Student: The target is an OmpR/PhoB-type domain-containing protein from Sinorhizobium.

Target sequence: MRGCLTPAEIRVFDKLLASGPEGIAKVDLSIHLFGDLGTAESKMNRTAKLVSRIRQKLDRYGYHIQRNPPLKHGVYRLIPEAA

Starting antibody Fv: VH: QVQLVQSGAEVKKPGSSVKVSCKASGGSFNEHPYSWVRQAPGQGLEWMGWIIPPFGITNYAQKFQGRVIITADESSNTAYMELNSLKSEDTAVYYCAKAEVIPLGKGGRNKRMVIDIWGQGTMVTVSS VL: DIVLTQTPLSLPVSLGDQASISCRSSQSLLFSNGNNALHWYLQKPGQSPKLLIYKASNRYSGVPDRFSGSGSGTDFTLKISRVEAEDLGVYFCSQGYYLTTHTFGAGTKLELK

Predicted starting complex, target first:
């Protein structure tokens, strides 16, 4: 258990970290977390809430989870804050 | 007050690897980034990289990219630095160090690392 | 990469002298609120480095007030108003302007004449 993260948050974050500079589509992240069963809307909302909680915990370290990077609508990626 | 205690000196042959440990005590291991800095005999300080332990986020100096692996183990409050494909030029004292993250800009923006607490250093000698 | 250039590389002094060490950066280290990502360390013989000054001018906890830092942007100075024996060693400036990198100057050895 990584102290400041819940088990669900660890699963989300490890996938974001592994996705590198390209990031991961929000829909693919939701399938990673919750599989194919259930509604897409419910899984996407739950995914967004987990990402929001992780984002708050990252803020103190100067890292962000960027939503919809340029030319990449519907994508999350982990980035350091700009200079 | 955080204290950092490193593993003991190592003698290695060229082509091998070394893994140095850094145990933190007296504070919250997961609240701080950890840096590795080396110093060859008679030379200056050379930053190698850092890790944010709860997230596993790492950054490496370009010179060491591909040869260095920095990890952390929350359960033992220990950071690790592994340097592969050792050469004689890698003979140095290897320091672990704790950083603070502080805002440099208005409104809490522009968070940056400041190294504040250093371990005692680990001498790694690479000789044939 | 941001390069830090320290001068002098060696600074012979007598105890009680004022000492002044320069650090110049290849690019500005200044943020919009006036803070600079420039820090100073002292490494005494046989010891690990210790933080003296952070953000160009802020003394770290326990650092005597004879140490002062100044400068902004690309030019920075560390001054010691009256050198004592425990101040001898190598002084390094460092920069952390980008979150993802950190570099050190080559060092200035403060030593007795």
């Amino acid at each position: 258990m990584r102290g400041c993260l819940t088990p669900a948050e660890i699963r989300v974050f490890d996938k974001l970290l592994a996705s590198g500079p390209e990031g991961i589509a929000k829909v693919d992240l939701s399938i990673h977390l919750f599989g194919d069963l259930g509604t897409a809307e419910s899984k996407m909302n739950r995914t967004a809430k987990l990402v929001s909680r992780i984002r708050q915990k990252l803020d103190r370290y100067g890292y962000h989870i960027q939503r919809n990077p340029p030319l990449k609508h519907g994508v999350y990626r982990l980035i350091p804050e700009a200079a | 007050q955080v204290q950092l205690v490193q593993s003991g000196a190592e003698v290695k042959k060229p082509g091998s690897s070394v893994k140095v440990s850094c145990k933190a005590s007296g504070g919250s291991f997961n609240e701080h980034p950890y840096s590795w800095v080396r110093q060859a005999p008679g030379q200056g300080l050379e930053w190698m990289g850092w890790i944010i332990p709860p997230f596993g986020i790492t950054n490496y100096a370009q010179k060491f990219q591909g040869r260095v692996i920095i990890t952390a183990d929350e359960s033992s409050n220990t950071a690790y630095m592994e340097l592969n494909s050792l050469k004689s030029e890698d003979t140095a004292v290897y320091y672990c160090a704790k950083a603070e993250v502080i805002p440099l800009g208005k409104g809490g923006r522009n968070k940056r690392m400041v190294i504040d607490i250093w371990g005692q250093g680990t001498m790694v000698t690479v000789s044939s | 990469d941001i390069v830090l250039t320290q001068t002098p590389l060696s600074l012979p002094v007598s105890l009680g002298d004022q000492a002044s060490i320069s650090c110049r950066s290849s690019q500005s280290l200044l943020f919009s609120n006036g803070n600079n990502a420039l820090h100073w360390y002292l490494q005494k013989p046989g010891q690990s480095p210790k933080l003296l000054i952070y953000k160009a001018s802020n003394r770290y906890s326990g650092v005597p007030d004879r140490f002062s830092g100044s400068g902004s942007g690309t030019d920075f100075t560390l001054k010691i108003s009256r050198v004592e024996a425990e101040d001898l060693g190598v002084y390094f400036c460092s920069q952390g302007y980008y979150l993802t990198t950190h570099t050190f100057g080559a060092g200035t050895k403060l030593e007795l004449k």

Tutor: The structures and binding changes here are all computed predictions, with nothing measured.

Student: Numbering each chain sequentially, what does HC P54W do in CDR-H2?

Tutor: It is expected to make little difference, so the parent sequence stays. Proline touches target C4 and makes a backbone hydrogen bond to target R2. Tryptophan gives up that bond but spreads over target R2, G3, C4, R60 and Y61. HC E31 gains a salt bridge to target R60, while HC N30 loses its bond to target Y61. Gains and losses may cancel.

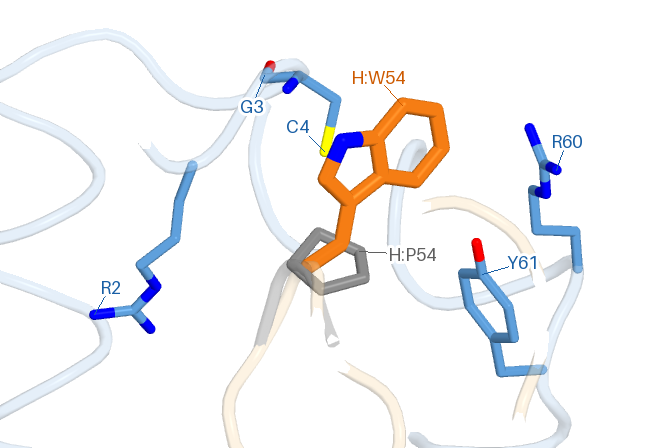
HC P54W beside target R2, G3, C4, R60 and Y61, with the old side chain gray, the new one orange and target residues blue. Throughout, dashed lines are the polar contacts of just the one model drawn; the text counts only contacts that most of the models share.

Student: What about HC G56E with HC P103N?

Tutor: The pair is expected to help, and becomes the parent sequence. In CDR-H2, glycine only grazes target L17, whereas glutamate forms a salt bridge with target R2, though it also approaches the negative target D14. HC 103, in CDR-H3, has no lasting contact either way. The bridge is a plausible cause, but neither substitution appears alone.

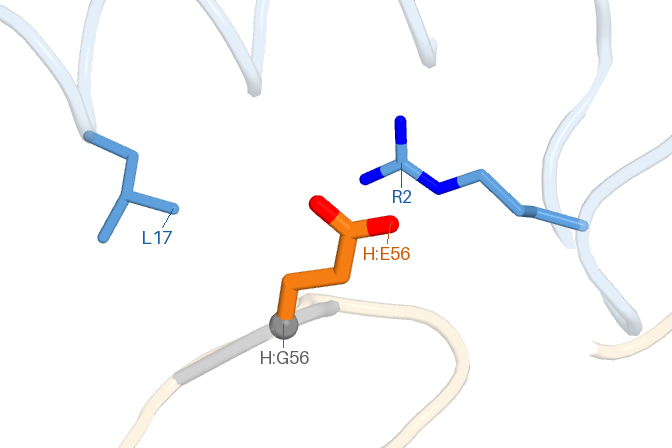
HC G56E with target R2 and L17.

Student: And HC N110K with HC R112L, in CDR-H3?

Tutor: These are expected to hurt badly. Lysine keeps the backbone bond to target E81, but leucine loses arginine's light touch on target E81, A82 and A83. HC K111 also loses its bond to target E81, and HC W50 and LC L99 come away from target Y63. The loop may shift and disturb its neighbors.

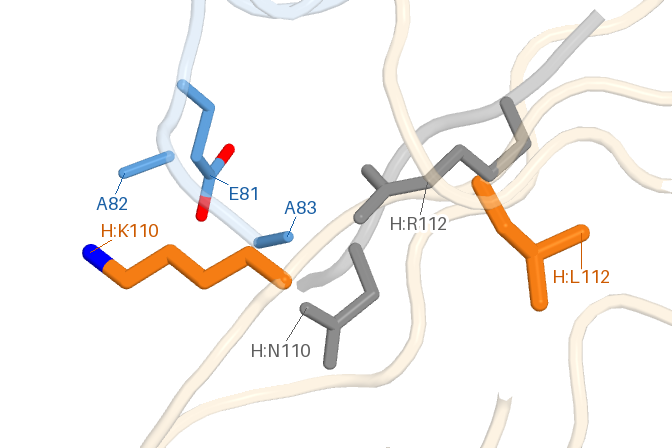
HC N110K and R112L near target E81, A82 and A83.

Student: How does HC I52F fare with LC Y97D and LC L99M?

Tutor: Expect them to hurt severely, with no reliable bound structure predicted. In the parent sequence, HC I52 rests against target Y61 and Y63. In CDR-L3, LC Y97 meets target A83, and LC L99 covers target G62, Y63 and P80. Phenylalanine might crowd the tyrosines, but the blame cannot be assigned.

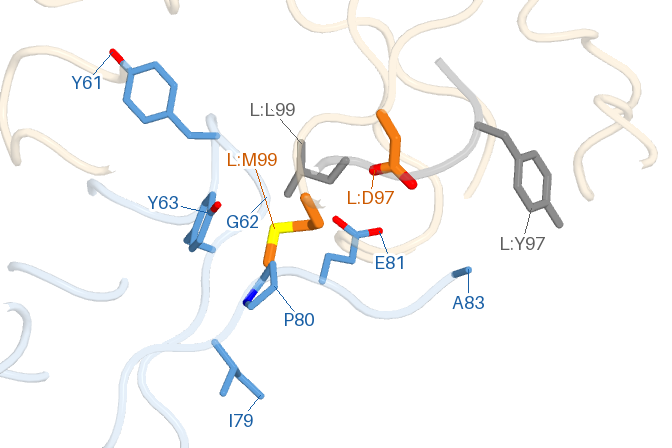
LC L99M and Y97D overlaid on the parent pose, with target Y61, G62, Y63, I79, P80, E81 and A83.

Student: What does HC I52L do by itself?

Tutor: It is expected to hurt. Leucine keeps target Y61 but loses Y63, and the backbone bonds from HC N30 and E31 to target Y61 and R60 disappear. Leucine is as large as isoleucine but branches farther from the backbone, so shape seems to matter here.

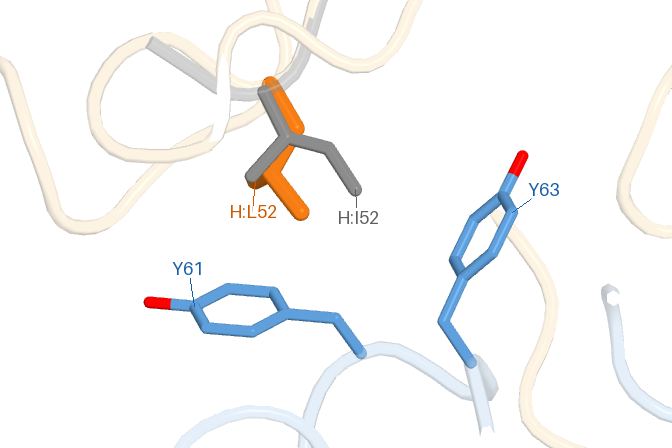
HC I52L with target Y61 and Y63.

Student: Suppose we combine HC E31R, F55Y and R112K?

Tutor: That variant is expected to hurt greatly, and yields no trustworthy pose. HC F55 normally nestles among target L5, F13, K57, L58 and Y61, a largely nonpolar pocket where a hydroxyl could be costly to bury. Arginine at HC 31, in CDR-H1, might also repel target R60. Either is only a possibility.

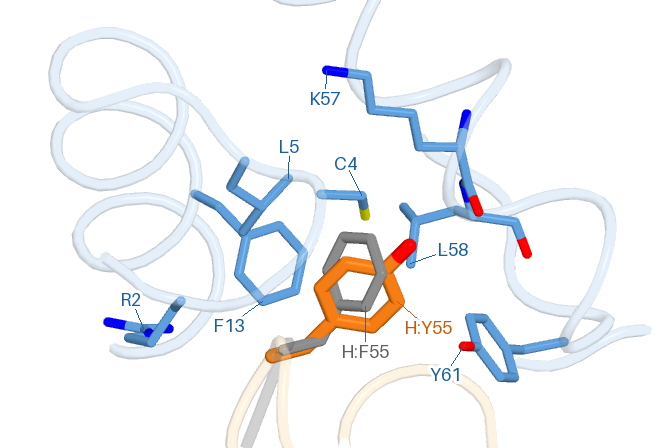
HC F55Y overlaid on the parent pose, with target R2, C4, L5, F13, K57, L58 and Y61.

Student: What happens with HC E56H?

Tutor: This substitution is expected to help, and joins the parent sequence. Histidine still lies against target R2, giving up the salt bridge but also removing the negative charge near target D14. The bridge is evidently dispensable, and contact without that repulsion seems the better bargain.

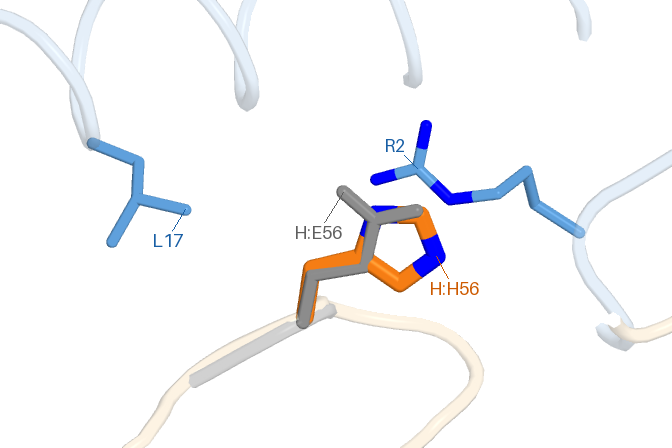
HC E56H with target R2 and L17.

Student: How about HC L104M, LC Y60E and LC Y97H?

Tutor: Together they are expected to help, so all three enter the parent sequence. HC 104 in CDR-H3 and LC 60 in CDR-L2 make no persistent target contact before or after, and histidine at LC 97 touches target A83 less than tyrosine does. The contacts do not explain the gain.

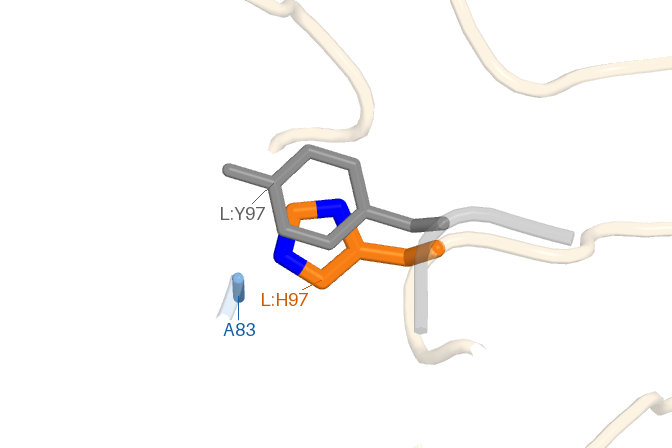
LC Y97H with target A83.

Student: And HC N30Q with LC L99P?

Tutor: The expectation is that they hurt. Glutamine bonds to the backbone of target G3, but asparagine's backbone bond to target Y61 goes, as does HC E31's to target R60. Proline leaves leucine's place on target G62 and Y63, only skimming P80 and E81. New bonds, including one from HC N110 to target E81, apparently cannot compensate.

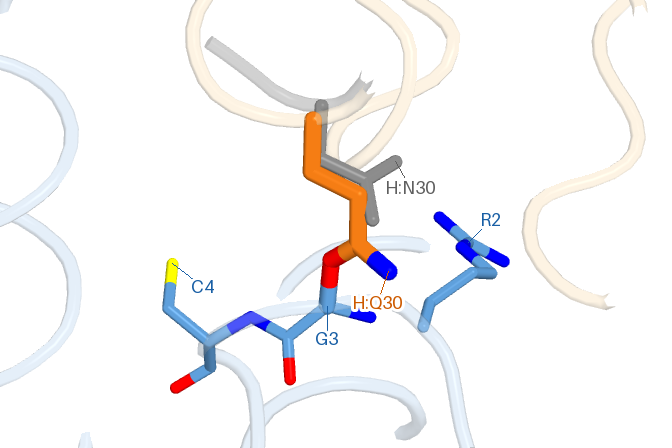
HC N30Q with target R2, G3 and C4.

Student: What of HC N30H, HC I52Y and LC T100H?

Tutor: They are expected to hurt heavily, leaving the binding mode unresolved. The original residues sit against target G3, the Y61 and Y63 pair, and P80, respectively. Each replacement brings a larger ring, so crowding is plausible, though none is isolated.

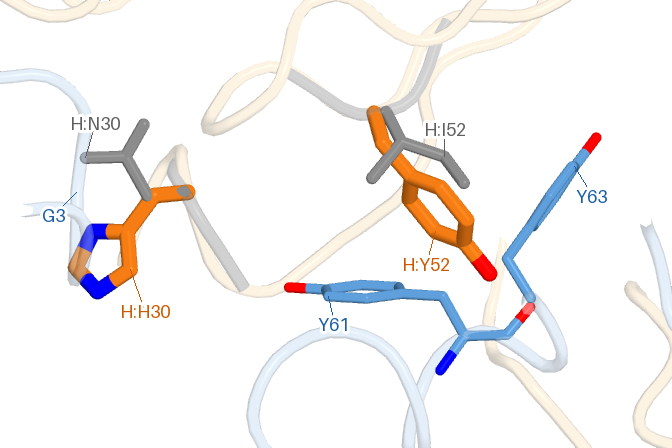
HC N30H and I52Y overlaid on the parent pose, with target G3, Y61 and Y63.

Student: Where do HC E31W, HC R112Y and LC L99W lead?

Tutor: This set is expected to hurt a great deal, with no dependable complex to inspect. HC E31 ordinarily makes a backbone bond to target R60, HC R112 brushes the target's tail, and LC L99 fits against target G62, Y63 and P80. Bulky aromatics may not fit in all those places.

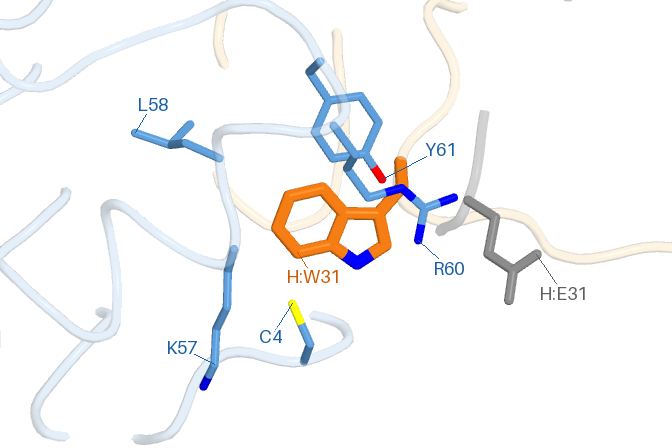
HC E31W overlaid on the parent pose, with target C4, K57, L58, R60 and Y61.

Student: What about HC H56F with HC N59R, in CDR-H2?

Tutor: The pair is expected to hurt sharply, and the placement becomes uncertain. Histidine contacts target R2, and asparagine hydrogen-bonds to target Y63. The much longer arginine may be unable to reproduce that bond, but phenylalanine could also be responsible.

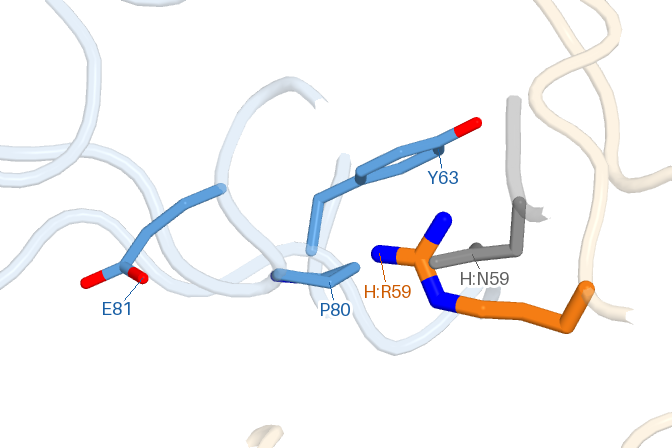
HC N59R with target Y63, P80 and E81.

Student: And HC N30L, HC F55W and LC Y98D?

Tutor: That combination is expected to hurt. Leucine preserves asparagine's contacts with target G3 and Y61. Tryptophan keeps phenylalanine's pocket partners and also reaches target I54, while aspartate in CDR-L3 loses most of tyrosine's contact with target A83. Strain in the pocket or aspartate's charge might cost something, but the cause is unclear.

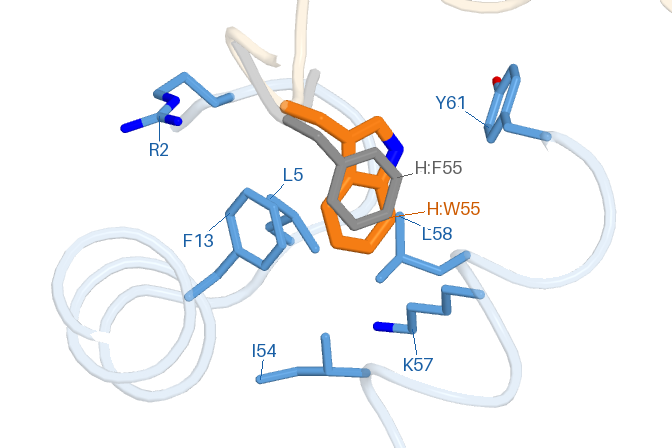
HC F55W with target R2, L5, F13, I54, K57, L58 and Y61.

Student: What do HC E31G, P54A and F55G do?

Tutor: They are expected to hurt considerably, and no credible pose emerges. Glycine removes the ring that fills the pocket by target L5, F13 and L58. The substitutions may also loosen the loops whose backbones bond to target R2 and R60.

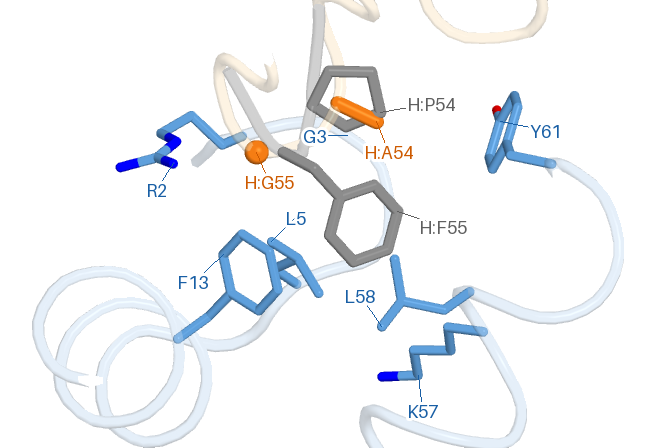
HC F55G and P54A overlaid on the parent pose, with target R2, G3, L5, F13, K57, L58 and Y61.

Student: How do HC E31Q, I52L and P54I compare?

Tutor: Expect these to hurt substantially. Glutamine's backbone bond goes to target Y61 instead of R60. Isoleucine keeps the bond to target R2 and adds contact with L5 and Y61. But leucine again loses target Y63, and HC N30 and N110 lose their bonds to target Y61 and E81. Since HC I52L is unfavorable alone, it probably contributes.

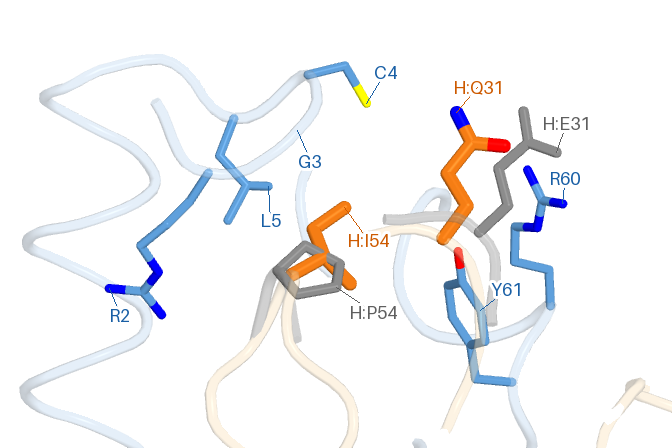
HC P54I and E31Q with target R2, G3, C4, L5, R60 and Y61.

Student: What about LC Y98V?

Tutor: It is expected to leave binding about the same, and is not kept. Valine hardly reaches target A83, where tyrosine rests, and HC K111 slips off target D59. Those contacts appear to matter little.

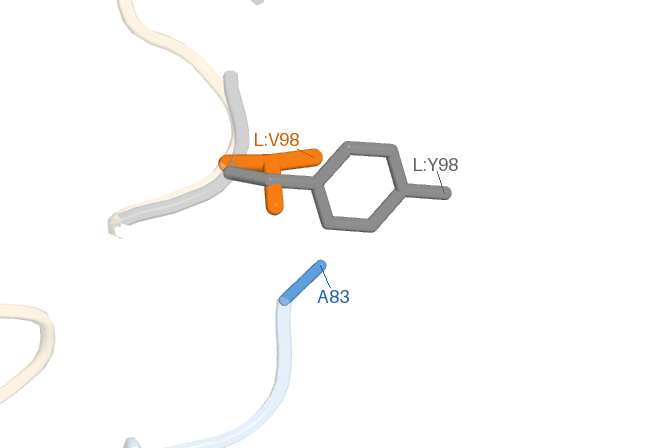
LC Y98V with target A83.

Student: Which design comes out best?

Tutor: The one carrying HC G56H, P103N and L104M with LC Y60E and Y97H. It is predicted to bind far better than the start, with a confidently modelled interface.

Final sequence: VH: QVQLVQSGAEVKKPGSSVKVSCKASGGSFNEHPYSWVRQAPGQGLEWMGWIIPPFHITNYAQKFQGRVIITADESSNTAYMELNSLKSEDTAVYYCAKAEVINMGKGGRNKRMVIDIWGQGTMVTVSS VL: DIVLTQTPLSLPVSLGDQASISCRSSQSLLFSNGNNALHWYLQKPGQSPKLLIYKASNRESGVPDRFSGSGSGTDFTLKISRVEAEDLGVYFCSQGHYLTTHTFGAGTKLELK

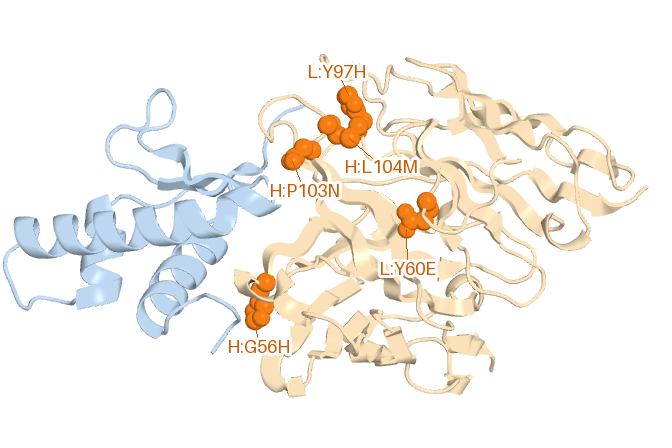
The final complex, with the target pale blue, the binder pale orange and side chains that differ from the start as orange spheres.

Student: So what does this target want from a binder?

Tutor: The predictions favor a nonpolar core from CDR-H2: phenylalanine at HC 55 in the pocket of target L5, F13, K57, L58 and Y61, isoleucine at HC 52 against target Y61 and Y63, and HC I57 against target F13, Y63 and L78. At HC 56, beside target R2 and near D14, they prefer histidine to glutamate.

Around that core, the best design keeps HC N59's bond to target Y63, LC L99 and T100 against target P80, and backbone bonds from HC N30, E31, N110 and K111 to target Y61, R60 and E81. HC 54 and LC 98 show some tolerance.

The predictions argue against leucine at HC 52. They also discourage changing HC F55 or LC L99, or adding bulk at HC 52 or 59, although that evidence comes only from combined substitutions.